# Shaping a minibinder against an HPr domain

The target is the HPr domain of the multiphosphoryl transfer protein from Escherichia coli O157:H7.

Target sequence: MLTIQFLCPLPNGLHARPAWELKEQCSQWQSEITFINHRQNAKADAKSSLALIGTGTLFNDSCSLNISGSDEEQARRVLEEYIQVRFIDS

Starting binder, 68 residues: GRARKIADEVIALMAKNMPPKKLPAYYRLSRRVYAKAAEVERMPGLSEDEIEKKILEAEGDVWDEVFQ

In silico complex, binder last:
Amino acid sequence: MLTIQFLCPLPNGLHARPAWELKEQCSQWQSEITFINHRQNAKADAKSSLALIGTGTLFNDSCSLNISGSDEEQARRVLEEYIQVRFIDS
Amino acid sequence: GRARKIADEVIALMAKNMPPKKLPAYYRLSRRVYAKAAEVERMPGLSEDEIEKKILEAEGDVWDEVFQ
């Protein structure tokens, strides 16, 4: 299992549009991917937009993606880049 | 139908984290999400993902307008 830790960079929070985009990025992998919002103590299947929205994630919340599976190494590298570069533009 | 259920769920979830002073505008504009849901329920052959995407796009447009 590999973990990506980040602060939510979205000024308007993890609302429907960025949640859909994150779900699309996570759904490309065989690995199980769990999103965790540490402030809310909430966990979600990162392959479900509605579950992600349900975490109530706001700007600067402490978050993690936990990635576990046969392709976890490649998934971590790609998703870490997505979160750093593209996620904020959602 | 499925589109209406998604609309109900996403609006309830987003409203929980909406600043209170923006809630009246959000609920008023969210009528457009329900109008989209009605349109989508009349569309044949859509997958669950396609239905969800259309509803979430409509809610995203409302969200963007509230935070302008």

The target's site combines helical residues, including Ala16, Arg17, Trp20, Lys23, Leu50 and Ile53, with loop residues such as Asn12 and His15. The binder faces it with helices 1 and 3. All structures and binding effects described here are computed predictions, not experimental observations.

Each round mutates the template, meaning the best binder so far, and is compared with it.

## The nonpolar patch

Round 1 tests Leu56Phe, which is predicted to weaken binding. On helix 3, leucine rests against the target's Ala16 and Trp20, while phenylalanine also reaches Ser49, Leu50 and Ile53. The broader contact does not explain the loss, and the template keeps leucine.

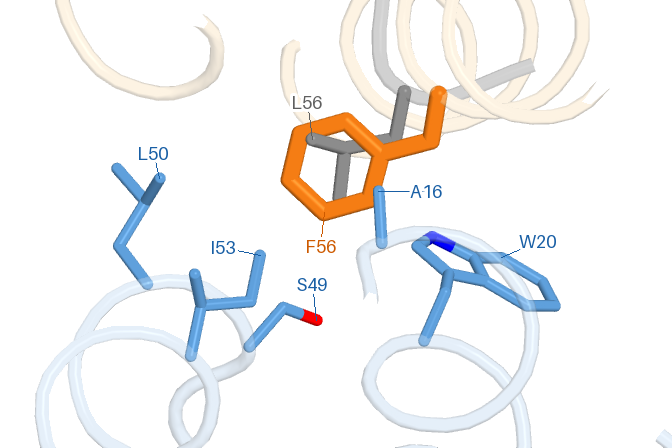
Leu56Phe, with the old side chain in gray, the new in orange, and target Ala16, Trp20, Ser49, Leu50 and Ile53 in blue. Dashes in these pictures mark polar contacts in a single prediction; the discussion ignores those that don't recur across predictions.

In round 2, Val10Leu + Met14Arg + Trp63Pro + Phe67Met is predicted to be damaging and is discarded. Leu10 sits more firmly against target Leu50 and Ile53, and Arg14 keeps methionine's partners. However, Pro63 loses target His15, Met67 loses a faint contact with target Asn12, and binder Asp61 and Asp64 no longer form salt bridges to target Arg17. Proline may distort helix 3, although its effect is not isolated.

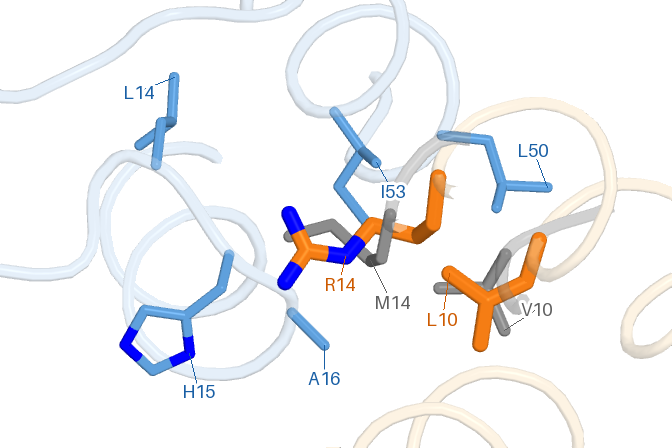
Met14Arg and Val10Leu near target His15, Ala16, Leu50 and Ile53.

## The periphery

Asp49Glu, in round 3, is predicted to be tolerated without benefit. Aspartate only grazes the target's Trp20 and Lys23, whereas the longer glutamate lies against the ring and pairs with the lysine. It also approaches target Glu24, whose like charge may cancel the gain. The template is unchanged.

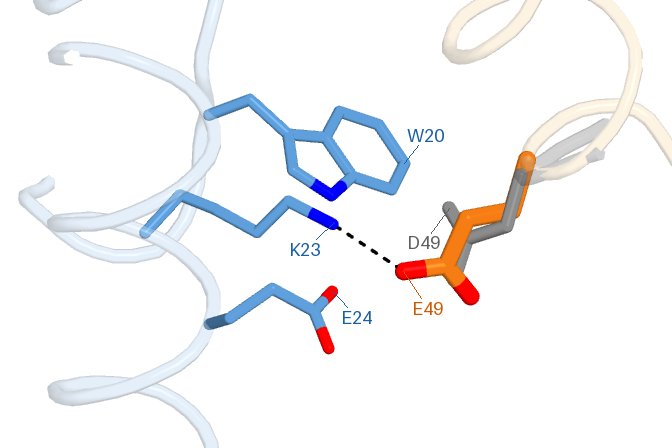
Asp49Glu beside target Trp20, Lys23 and Glu24.

Round 4 makes Arg2Lys, and predicted binding stays about the same. Neither positive side chain has a lasting contact with the target, and arginine is retained.

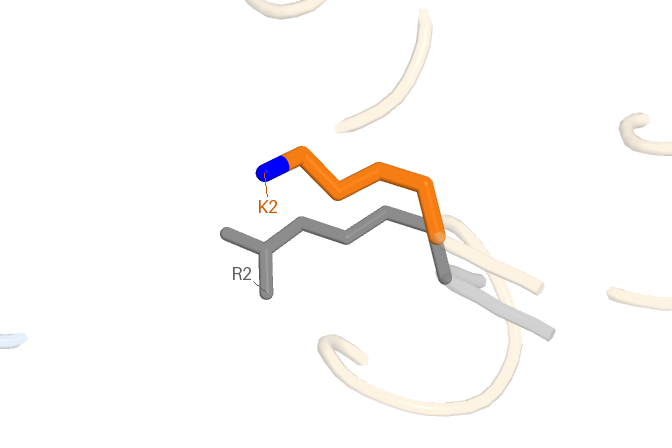
Arg2Lys, with no target residue near enough to show.

In round 5, Phe67Leu is predicted to be neutral. Leucine settles against target Asn12, which phenylalanine only brushes, but nonpolar contact with a polar loop residue may be worth little. The mutation is not kept.

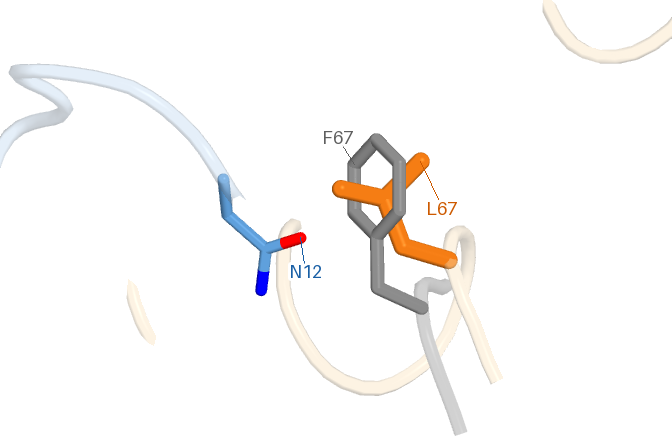
Phe67Leu next to target Asn12.

## Around the target's His15 and Arg17

Round 6 combines Ile6Asn + Leu13Ile + Gly60Glu + Trp63Tyr and is predicted to weaken binding slightly. Unlike glycine, Glu60 forms a salt bridge to the target's Arg17 and hydrogen bonds to its His15 and nearby backbone. Tyr63 preserves contact with target His15, Asn6 skims target Leu50, and Ile13 trades target Gly54 for Leu50. Meanwhile, binder Met14 loses target His15 and Ile53, and binder Leu56 loses target Trp20. Lost packing may outweigh the polar gains, and the set is dropped.

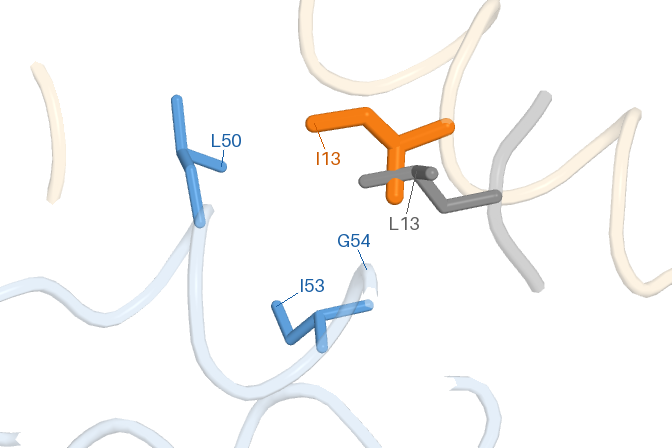
Leu13Ile among target Leu50, Ile53 and Gly54.

Asp64Trp, in round 7, is predicted to strengthen binding. This helix 3 position gives up its salt bridge to the target's Arg17 and instead lays a broad ring against its His15 and Asp89. Binder Leu13 also gains target Leu50. The added packing plausibly repays the lost charge pair, and Trp64 enters the template.

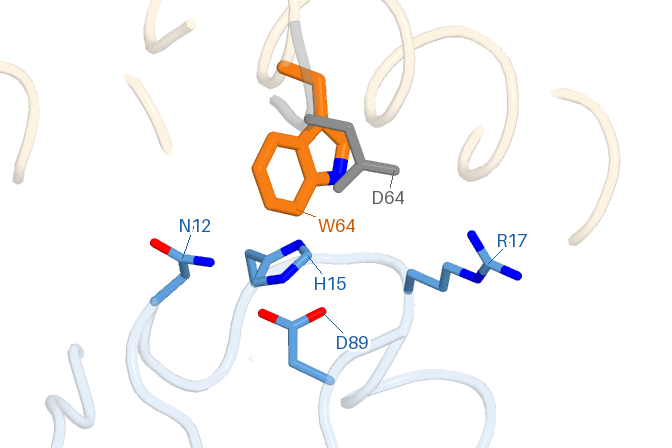
Asp64Trp with target Asn12, His15, Arg17 and Asp89.

## From the target's Leu50 to its Trp20

Round 8, Val10Thr + Val66Ile, is predicted to leave binding essentially unchanged. Polar threonine loosens valine's contact with target Leu50, while position 66 has no stable target partner in either form. Neither mutation is carried forward.

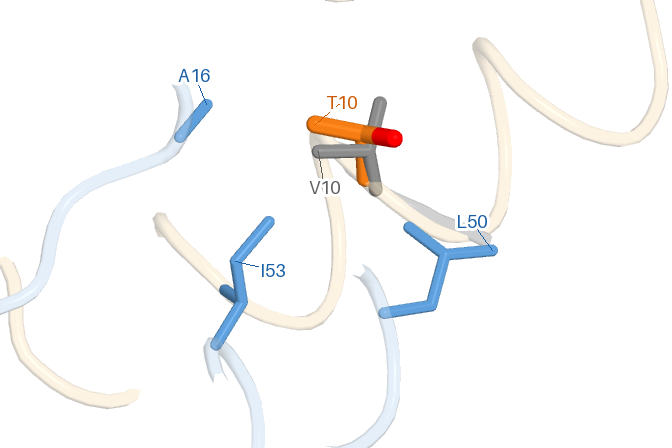
Val10Thr facing target Ala16, Leu50 and Ile53.

In round 9, Glu9Lys + Val10Leu + Asp49Asn + Trp63His is predicted to be slightly advantageous. Positions 9 and 10 still touch target Leu50, and His63 keeps target His15 but loses Asn12. In the current template, Asp49 pairs with target Lys23 while lying close to target Glu24. Neutral asparagine hydrogen-bonds to that lysine and stays against target Trp20 without the repulsion. This relief may help, but no single mutation can be credited. All four join the template.

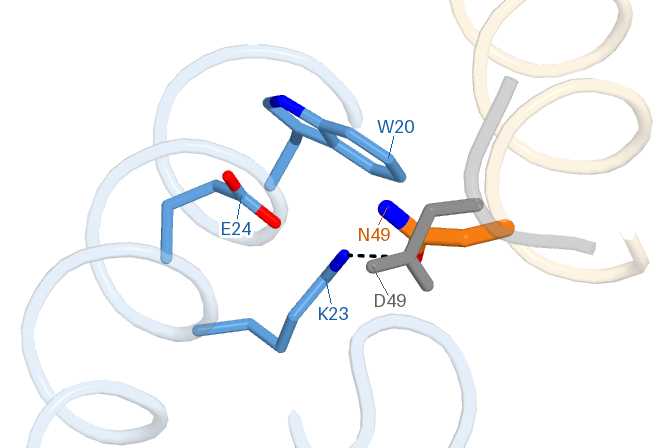
Asp49Asn beside target Trp20, Lys23 and Glu24.

Round 10 tries Asn49Trp, which is predicted to be damaging. Tryptophan touches the target's Trp20 and hydrogen-bonds to its Glu24, but the bond to its Lys23 disappears, and binder Leu56 loses target Ala16. The bulky ring may unsettle the fit of helix 3. Asn49 stays.

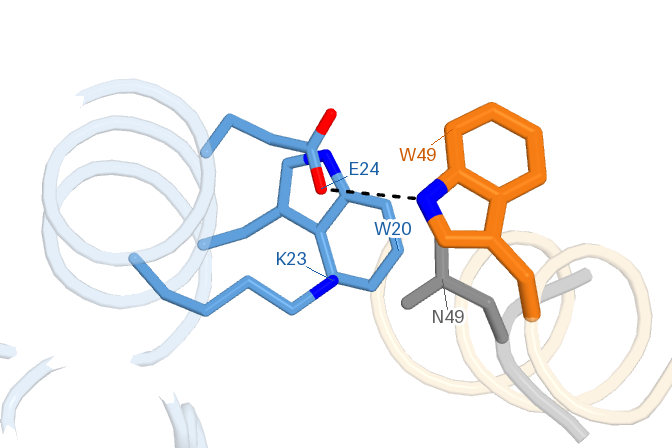
Asn49Trp beside target Trp20, Lys23 and Glu24.

Leu56Phe returns in round 11 and is predicted to strengthen binding. Again the ring extends beyond the target's Ala16 and Trp20 to its Ser49, Leu50 and Ile53. This time binder Leu10 also gains target Ala16, Asp61 pairs with target Arg17, and His63 reaches target Asn12. Phe56 is adopted. The contrast with round 1 suggests that the intervening mutations let the binder accommodate the ring: a substitution's value depends on its surroundings.

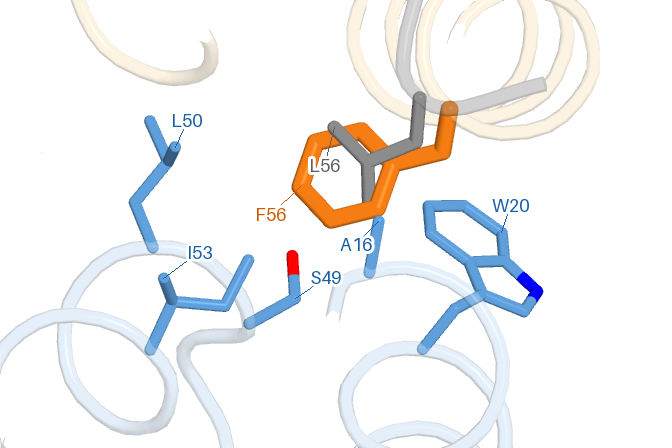
Leu56Phe among target Ala16, Trp20, Ser49, Leu50 and Ile53.

In round 12, Met14Gln + Lys16Arg + Ala25Glu + Phe56Leu is predicted to weaken binding and is rejected. Arg16 gains a hydrogen bond to the backbone of target Gly54, Glu25 stays out of contact, and Gln14 loses target His15. Leu56 cannot match the ring's reach, and binder Asn49 and Glu52 slip off target Trp20. Given round 11, removing phenylalanine is a likely contributor.

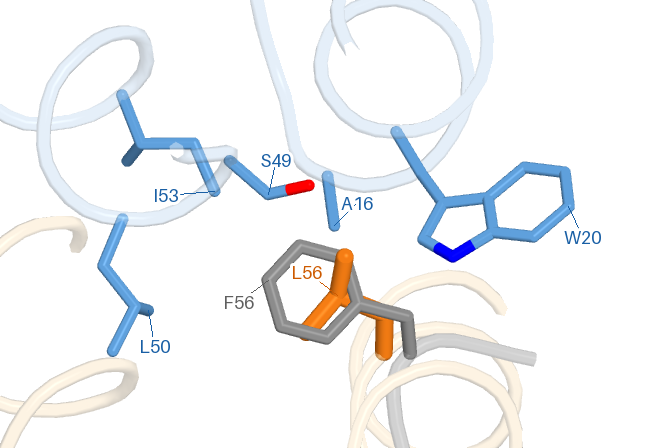
Phe56Leu among target Ala16, Trp20, Ser49, Leu50 and Ile53.

Round 13 makes Met14Gln alone, with little predicted effect on binding. Glutamine, similar in length to methionine, here keeps both target His15 and Ile53. This suggests that it does not by itself account for round 12. The template retains Met14.

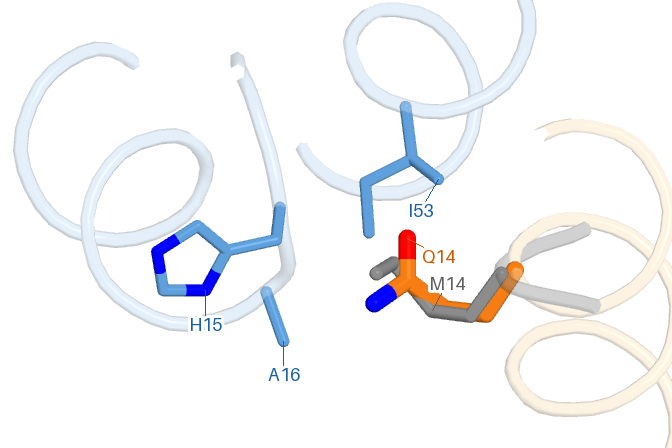
Met14Gln near target His15, Ala16 and Ile53.

## The target's Arg17 and the binder's helix 1 face

Round 14 introduces Glu57Asp + Trp64Asp, a pair predicted to strengthen binding. In this template, neither Glu57 nor Trp64 holds a stable target contact, so the packing seen in round 7 has already gone. Asp64 restores its salt bridge to target Arg17, which also gains hydrogen bonds from the binder's backbone at Asp57 and Gly60. Arginine can donate to several oxygens at once, so this network probably explains the improvement, although the mutations are not tested separately. Both are kept.

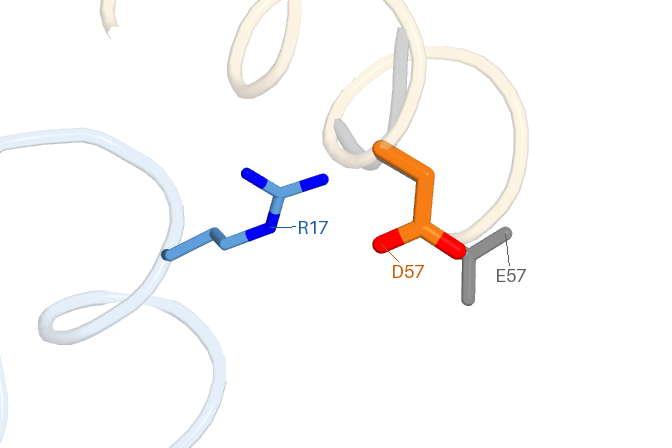
Glu57Asp next to target Arg17.

In round 15, Lys9Leu + Asp57Ser is predicted to be tolerated but offers no gain, so the template stands. Leucine meets target Leu50 as lysine does, presumably because both offer a hydrocarbon surface. Ser57 loses the backbone hydrogen bond to target Arg17, suggesting that this bond is dispensable or compensated.

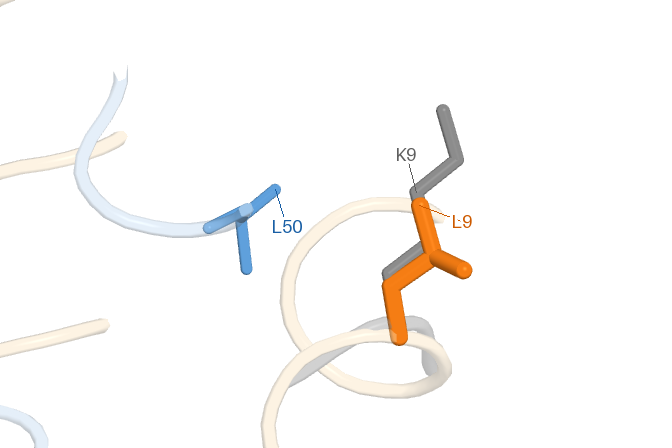
Lys9Leu against target Leu50.

Met14Arg, in round 16, is predicted to be neutral and is not adopted. Arginine keeps methionine's contacts with target His15 and Ile53. Together with the glutamine result, this suggests that a long, flexible side chain suffices here, whether polar or not.

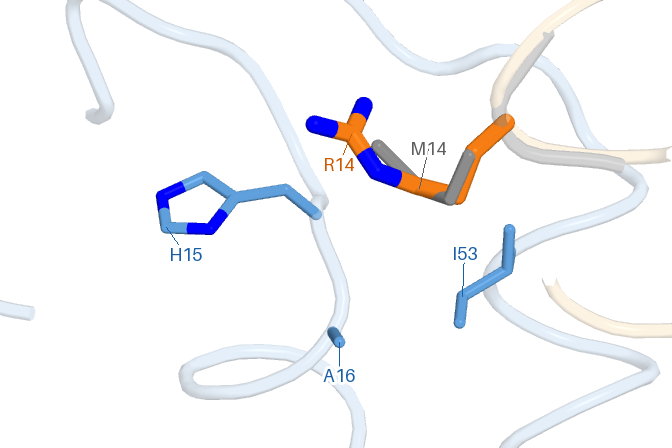
Met14Arg near target His15, Ala16 and Ile53.

## The interface as a whole

The best design comes from round 14 and is predicted to be far better than the start, with a confidently modelled interface. It carries Glu9Lys + Val10Leu + Asp49Asn + Leu56Phe + Glu57Asp + Trp63His, while position 64 has returned to aspartate.

Final sequence: GRARKIADKLIALMAKNMPPKKLPAYYRLSRRVYAKAAEVERMPGLSENEIEKKIFDAEGDVHDEVFQ

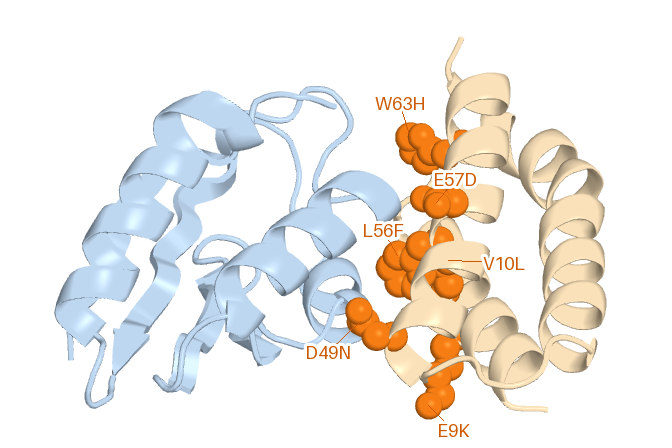
The final complex, with the target in pale blue, the binder in pale orange and side chains that differ from the start as orange spheres.

The predictions favor nonpolar cover over the target's Ala16, Trp20, Leu50 and Ile53. Binder Phe56 supplies much of it, given suitable surroundings, alongside Leu10 and Leu13. Binder positions 9 and 14 accept varied side chains with enough hydrocarbon to pack.

Around this patch, the models favor acidic Asp61 and Asp64 and the backbone near Gly60 facing target Arg17, with a ring at position 63 against target His15. Near target Trp20 and Lys23, they favor a compact polar residue such as Asn49, supported by binder Glu52 and Lys53. They argue against tryptophan at position 49 and, less certainly, against proline in helix 3 or polar contacts gained at the expense of existing packing.